The binder, an antibody Fv, covered two helical stretches and the neighbouring loops, including the N-terminus, of a nucleotidyltransferase domain protein from Parabacteroides. Its light chain (LC) lay mainly against the helices, while its heavy chain (HC) reached over the loops and one helix end. All structures and binding outcomes here came from computation, and none was measured.

Target sequence: MRTKEECTKLINSYKQKLQQEYGIRSLRILGSMARNEQTENSDVDICIEAEPTGLIRFAGLKRFFEELLGCSVDLVRFNDNMDSFFKKQIEKDGFFVF

Starting Fv: VH: EVKLEESGGGLVQPGGSMKLSCAASGFTFSSYFMDWVRQSPEKGLEWVAEIKVKSNNYAIHYAESVKGRFTVSRDDSKSSVYLQMNSLRAEDTGIYYCSGAGRQYWGQGTLVTVSA VL: QVVLTQSPGIMSASPGEKVTITCSASSSVPFFYWFQQKPGTSPKLWIYSASLLKSGVPARFRGSGSGTSYSLTISRMEAEDAATYYCQQASFGTSTFGGGTKLEIK

Folding the sequences together gives this model.
Amino acid sequence: MRTKEECTKLINSYKQKLQQEYGIRSLRILGSMARNEQTENSDVDICIEAEPTGLIRFAGLKRFFEELLGCSVDLVRFNDNMDSFFKKQIEKDGFFVF
Amino acid sequence: EVKLEESGGGLVQPGGSMKLSCAASGFTFSSYFMDWVRQSPEKGLEWVAEIKVKSNNYAIHYAESVKGRFTVSRDDSKSSVYLQMNSLRAEDTGIYYCSGAGRQYWGQGTLVTVSA
Amino acid sequence: QVVLTQSPGIMSASPGEKVTITCSASSSVPFFYWFQQKPGTSPKLWIYSASLLKSGVPARFRGSGSGTSYSLTISRMEAEDAATYYCQQASFGTSTFGGGTKLEIK
């Protein structure tokens, strides 16, 4: 099973591409992996701060992470319009990769 | 400990059919994409197919050389992935491996020989 | 379909020698891997993301390259490094391997 450390190494090996081609300013791992509890979760939860993107670019980014990690990825964009409870949970529990 | 164990290989005539199985243990099988990879002395390693997970609607991709003849499937309740091979040809001869979790885990392989 | 061309097909190296194996792609690829395989065993993931060593791989190994040109280097050959090495690219939905490089110890 992939660990938070392994996912961090994999994601950071593509940091320049993610920043330059996808406009990602920051990236956090969320959920059970952020807590080192990833035994029951079928997806890796990733939260990004990024330039506004269209549906096609967001789907392409999801596919990129899925190929990189070999598993399904839940991708969410951090923004000011998020439910305040979820926003607080991300800020509390999210593990910054970059 | 992660284990992948392929089975179902053997001798088959050209035009025949065969179904391979791969049983997995030691990891959350339903979370990971699974692949079939084959190996022959003539071609070396050759990727055959990938099957994704439930949240991807079990999407499947095939190598062009097997498309239309091979079908991959998985049963998450049995932690197993399968390869149904139809219309077999001599060039399909080789050792068939299952592989998973981003190429991290490999079985020992099962030999398929397609010979008249 | 992306074609990977490995060079050389076979080579020998003495203990302590620097070894370089190359893999060139017919077009630029987003994901790139190296595998080590010894006779009678399954391939082992050796290097991922072109340059990151898998856990347990000796530090004398290095992967490098981008775009269409990649290499695997062993700074000082050891007897245990004798094996066949395969490169692999992954593109969204498909994947291909190189033809392999058999590395022998002199």

Numbering runs sequentially along each chain, and residues without an HC or LC label belong to the target. Each variant was compared with the parent sequence, meaning the best design up to that point.

## Variant 1: HC V53N

HC V53N gave a large predicted loss and was discarded. The valine, in CDR-H2, had only grazed S72, and with asparagine there the complex could not be modelled reliably. So little contact did not explain the result, although the valine may have helped shape its own loop.

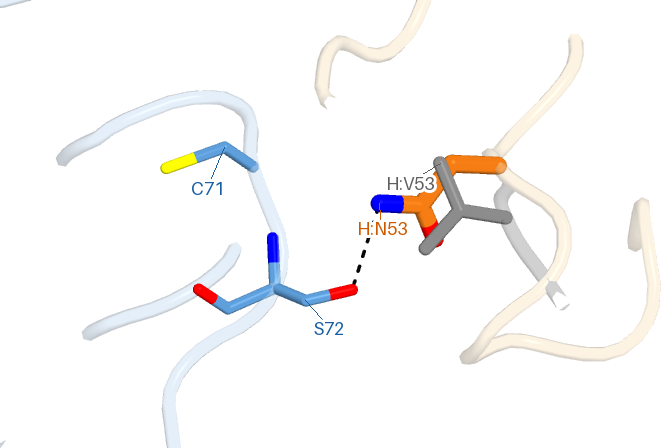
HC V53N near C71 and S72, with the old side chain in gray, the new one in orange and target residues in blue. Throughout, dashed lines are the polar contacts of just the one model drawn; only those that persist from model to model count as bonds in the text.

## Variant 2: LC L52F

LC L52F was predicted to be helpful and entered the parent sequence. In CDR-L2, leucine had rested against K9 and S13, whereas phenylalanine rested against S13 alone. A flat ring may have fitted this helix surface better, but no new contact accounted for the gain.

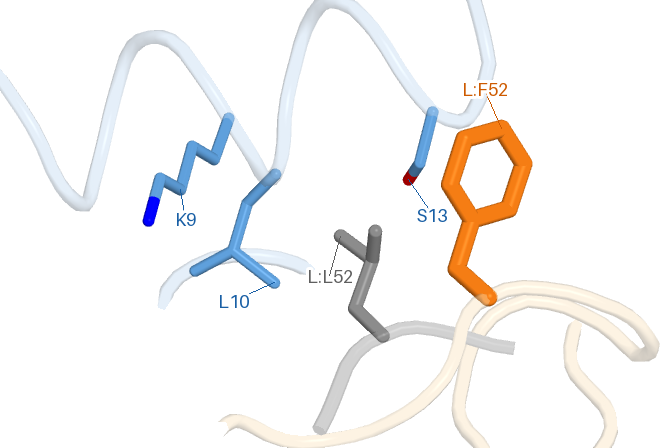
LC L52F beside target residues K9, L10 and S13.

## Variant 3: LC F31V

LC F31V was predicted to be very harmful. The CDR-L1 phenylalanine had spanned both helices, touching Y14, F64, E67 and L68, while valine reached only F64 and E67. A new backbone hydrogen bond from LC F32 to Y14 did not compensate, probably because the smaller side chain left a largely hydrophobic patch poorly covered. The phenylalanine stayed.

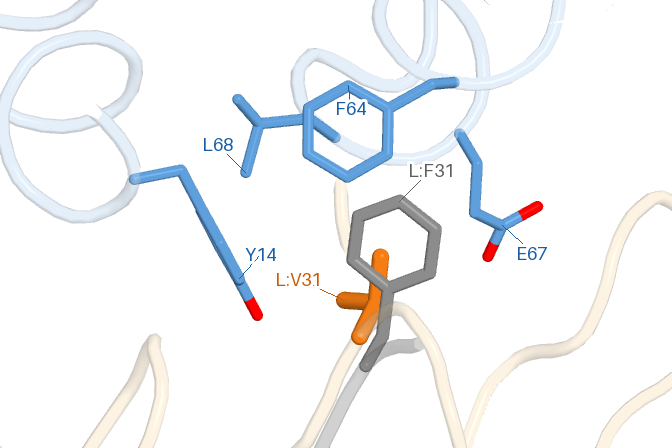
LC F31V with target residues Y14, F64, E67 and L68.

## Variant 4: HC E50H + HC A101D

The pair HC E50H + HC A101D produced a predicted loss and was dropped. Histidine removed a CDR-H2 negative charge near E67 but made no stable target contact. In CDR-H3, aspartate kept the backbone hydrogen bond to R2 and added a salt bridge to it. Both changes looked electrostatically favorable, so the contacts left the loss unexplained, and neither mutation could be singled out.

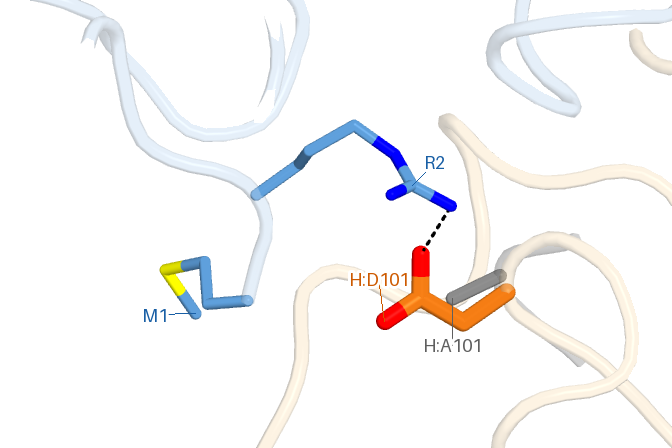
HC A101D next to target residues M1 and R2.

## Variant 5: HC G102P

A predicted gain followed HC G102P, which was carried forward. The CDR-H3 glycine had merely brushed R2 and G70, whereas proline packed against L69 and G70. Its ring supplied nonpolar surface at the end of the target helix and may also have stiffened the binder loop in a suitable shape.

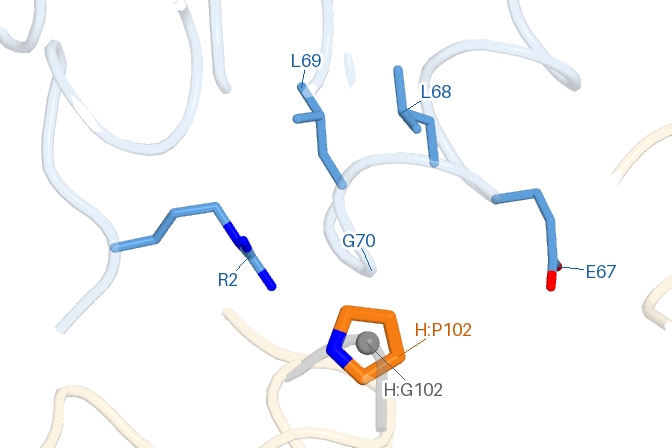
HC G102P with target residues R2, E67, L68, L69 and G70.

## Variant 6: HC A101P + LC S91D

HC A101P + LC S91D was predicted to be harmless but no improvement, so the parent sequence stood. Proline gave up the backbone hydrogen bond to R2, and LC position 91, in CDR-L3, made no consistent target contact before or after. That hydrogen bond seemed dispensable, unless the mutations offset each other.

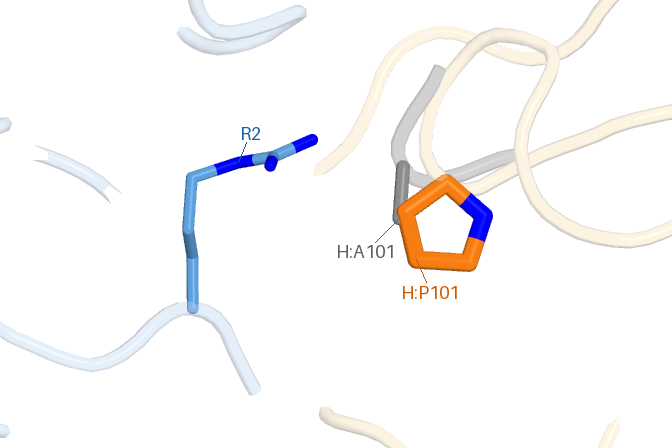
HC A101P beside target residue R2.

## Variant 7: HC F33Y

HC F33Y brought a large predicted loss and was rejected. The CDR-H1 phenylalanine had lain against E66, G70, C71 and S72, with a main-chain hydrogen bond to G70. Tyrosine kept most of this, lost the S72 packing and added a hydrogen bond to the C71 backbone. These small shifts hardly explained the size of the loss; perhaps the hydroxyl was costly to bury in a snug site.

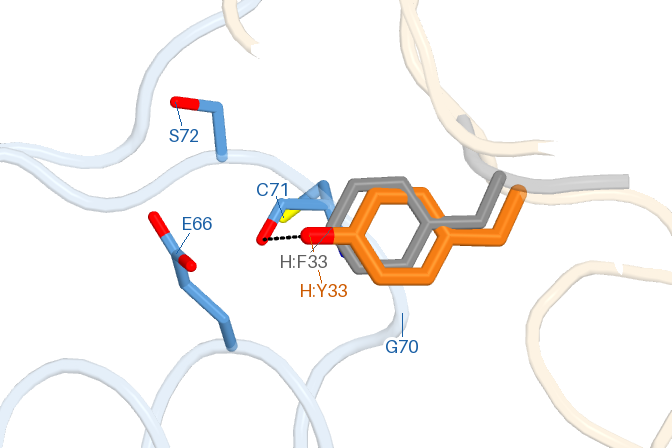
HC F33Y among target residues E66, G70, C71 and S72.

## Variant 8: HC G26T + LC F52Y

Together, HC G26T + LC F52Y were predicted to be harmful, and neither was kept. HC position 26, in CDR-H1, had no lasting target contact either way, and the tyrosine sat on S13 as phenylalanine had. Elsewhere, HC T28 gained packing on M1 while HC Y32 lost it on C71. Replacing glycine may have shifted CDR-H1, though the added LC hydroxyl could also have been responsible.

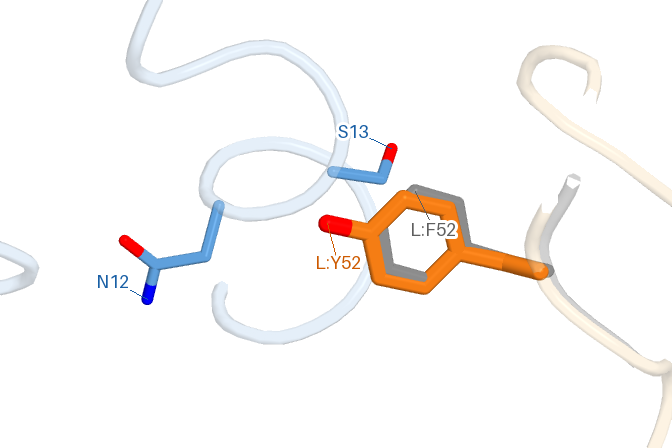
LC F52Y near target residues N12 and S13.

## Variant 9: HC K52R + LC P30D

HC K52R + LC P30D yielded a predicted gain and became the parent sequence. The CDR-H2 lysine had scarcely reached E66, but arginine formed salt bridges with E66 and E67, its broad guanidinium group being well suited to adjacent carboxylates. In CDR-L1, aspartate preserved the backbone hydrogen bond to Y14. Arginine offered the more visible explanation, but neither mutation was tested alone.

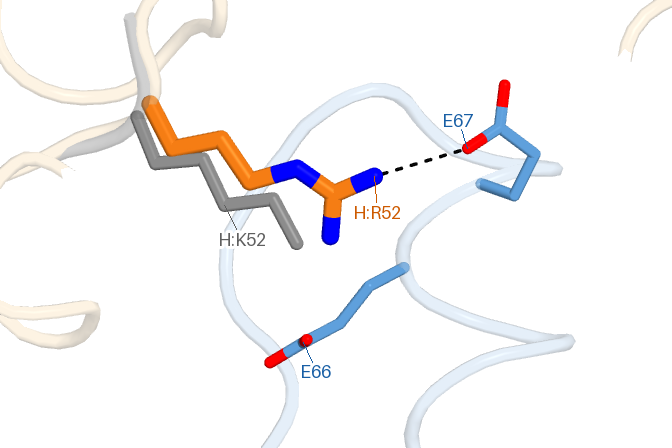
HC K52R with target residues E66 and E67.

## Variant 10: LC F92L + LC G93R

LC F92L + LC G93R was predicted to be strongly harmful, so CDR-L3 stayed as it was. Leucine still packed against R63, although without an aromatic face. Replacing glycine removed a backbone hydrogen bond to E67 and put a positive charge near R63. Repulsion, an altered loop shape and the missing ring could each have contributed.

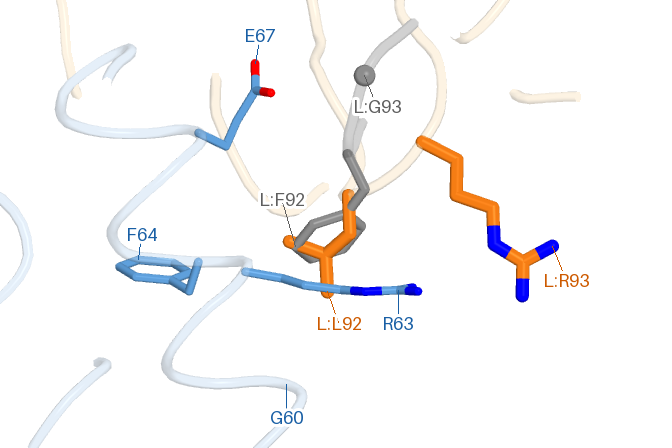
LC F92L + LC G93R with target residues G60, R63, F64 and E67.

## Variant 11: HC F27V + HC S55R

The outcome of HC F27V + HC S55R was a predicted loss, and the pair was set aside. In CDR-H2, serine's hydrogen bonds to D43 and S72 gave way to arginine packing on both, with a salt bridge to D43. In CDR-H1, valine lost a faint contact with M1, and HC Y32 came away from C71. Either the lost hydrogen bonds or a less well supported CDR-H1 may have outweighed the new charge pair.

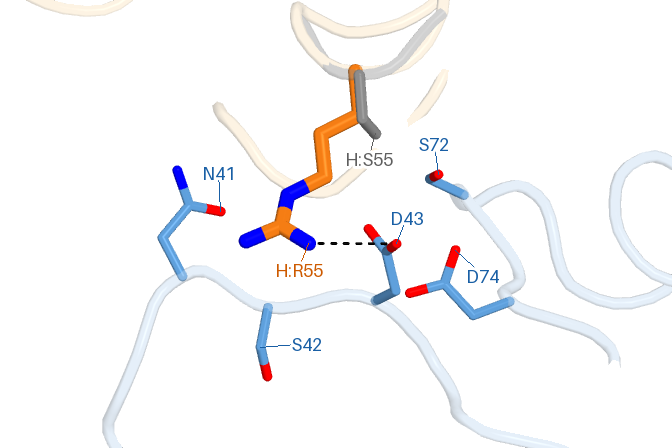
HC S55R near target residues S42, D43, S72 and D74.

## Variant 12: LC S49K

With LC S49K came a large predicted loss, leaving the parent sequence unchanged. The CDR-L2 serine had hydrogen-bonded to S13 and packed against Y14; lysine touched both but lacked the hydrogen bond. LC F32 gained a backbone hydrogen bond to Y14 and LC F52 reached N12, while HC S55 lost its bond to D43. The long, charged side chain probably fitted poorly this close to the helix.

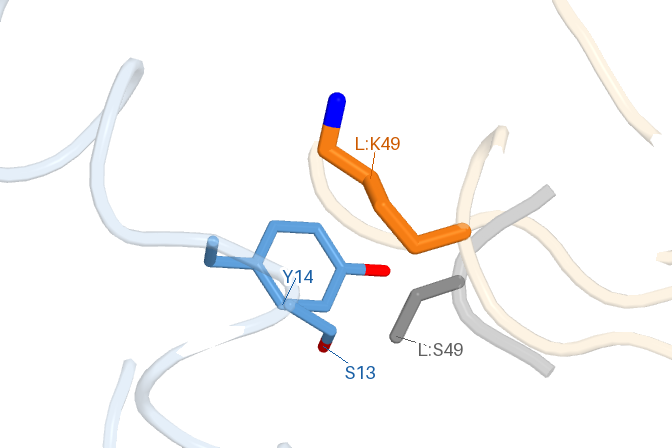
LC S49K beside target residues S13 and Y14.

## Variant 13: HC S30F + HC A101Q

HC S30F + HC A101Q was predicted to be helpful, and both mutations were retained. In CDR-H1, a serine that had skimmed E40 became a ring resting on S42. Glutamine lost the backbone hydrogen bond to R2 and only lightly touched R2, L69 and G70.

Around them, HC S31 gained a backbone hydrogen bond to R2, HC S55 bonded to S42, HC T28 moved from E40 to M1, and HC Y32 left C71. The benefit may have come from this wider rearrangement and could not be assigned to either mutation.

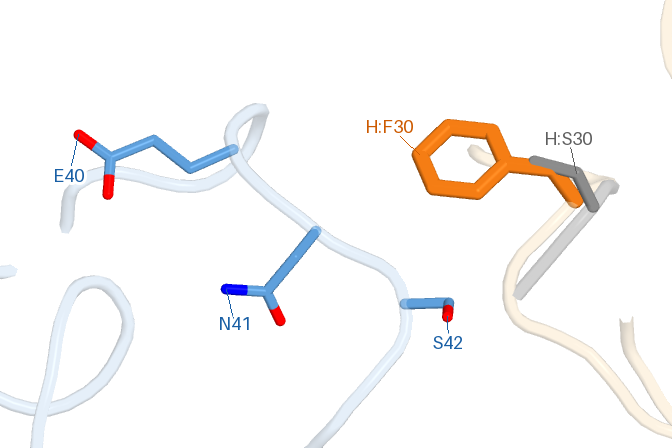
HC S30F with target residues E40, N41 and S42.

## Variant 14: HC S31H

HC S31H was predicted to be harmful and went no further. This CDR-H1 serine had held R2 through backbone and side-chain hydrogen bonds. Histidine gave those up, stayed on S42, and added packing on M1 and a bond to the N41 backbone. HC Q101 picked up a backbone bond to R2, but HC T28 lost M1 and HC F30 lost S42, suggesting that the larger residue displaced its neighbours.

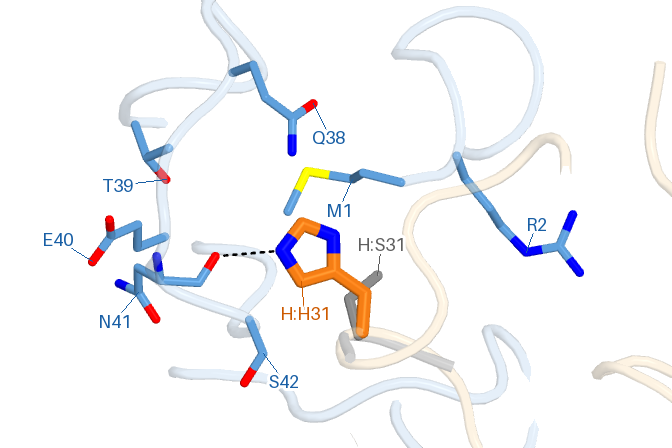
HC S31H among target residues including M1, R2, N41 and S42.

## Variant 15: LC S91Y

LC S91Y came out neutral in the prediction and was not adopted. Serine had made no stable contact, and even tyrosine only grazed E67. Like the earlier aspartate, it suggested a tolerant position contributing little to the interface.

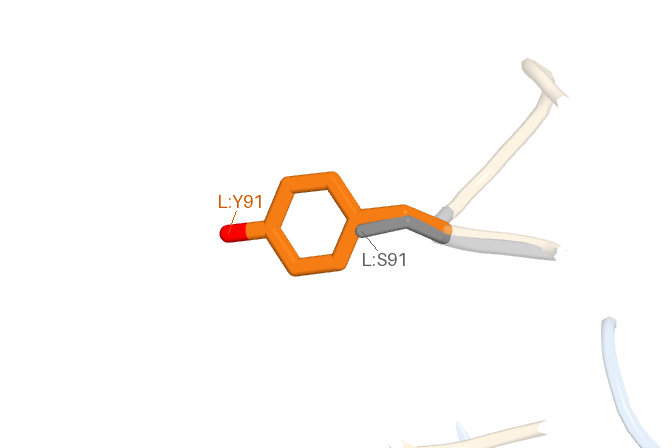
LC S91Y, with no target residue near enough to be drawn.

## Variant 16: HC R52S + LC S49D

HC R52S + LC S49D led to a large predicted loss and was discarded. No dependable bound arrangement emerged, so only the old contacts offered clues. Serine could not have replaced arginine's salt bridges to E66 and E67, and aspartate would have put a charge where a small neutral residue had met S13 and Y14. Either or both could have mattered.

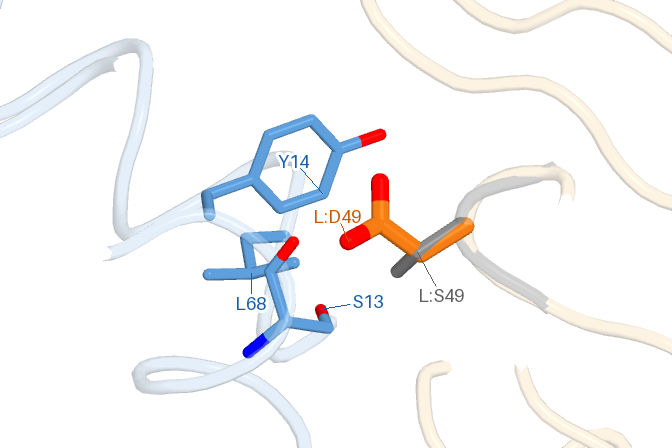
LC S49D laid onto the parent sequence's pose, with target residues S13, Y14 and L68.

## The best design and what the predictions favored

Variant 13 was the best overall, with a confidently modelled interface and a large predicted gain over the start. It carried HC S30F + HC K52R + HC A101Q + HC G102P + LC P30D + LC L52F.

Final Fv: VH: EVKLEESGGGLVQPGGSMKLSCAASGFTFFSYFMDWVRQSPEKGLEWVAEIRVKSNNYAIHYAESVKGRFTVSRDDSKSSVYLQMNSLRAEDTGIYYCSGQPRQYWGQGTLVTVSA VL: QVVLTQSPGIMSASPGEKVTITCSASSSVDFFYWFQQKPGTSPKLWIYSASFLKSGVPARFRGSGSGTSYSLTISRMEAEDAATYYCQQASFGTSTFGGGTKLEIK

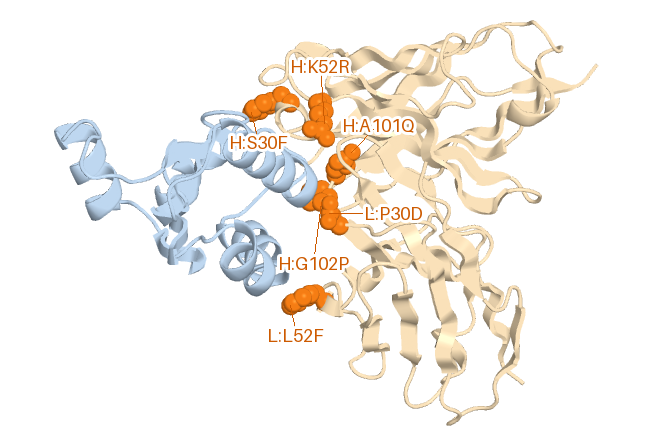
The whole final complex, with the target in pale blue, the binder in pale orange and side chains that differ from the start as orange spheres.

On the helices, the predictions favored aromatic coverage: LC F31 across Y14, F64, E67 and L68, LC F52 on S13 and, less certainly, LC F92 on R63. At the helix end and the following loop, they favored HC P102 and HC F33, the latter without an added hydroxyl. Paired mutations gave more tentative support to HC R52 facing E66 and E67, HC F30 on S42, and LC D30, which formed a salt bridge with K17 in the final model.

Between these larger residues, small hydrogen-bonding side chains fared best, particularly LC S49 at S13 and HC S31 at R2, and possibly HC S55 near D43. The predictions argued against enlarging those serines, shrinking LC F31 or putting asparagine in place of HC V53, and probably against a positive charge near R63. They favored keeping close packing and existing hydrogen bonds together, since a new salt bridge did not by itself ensure a predicted gain.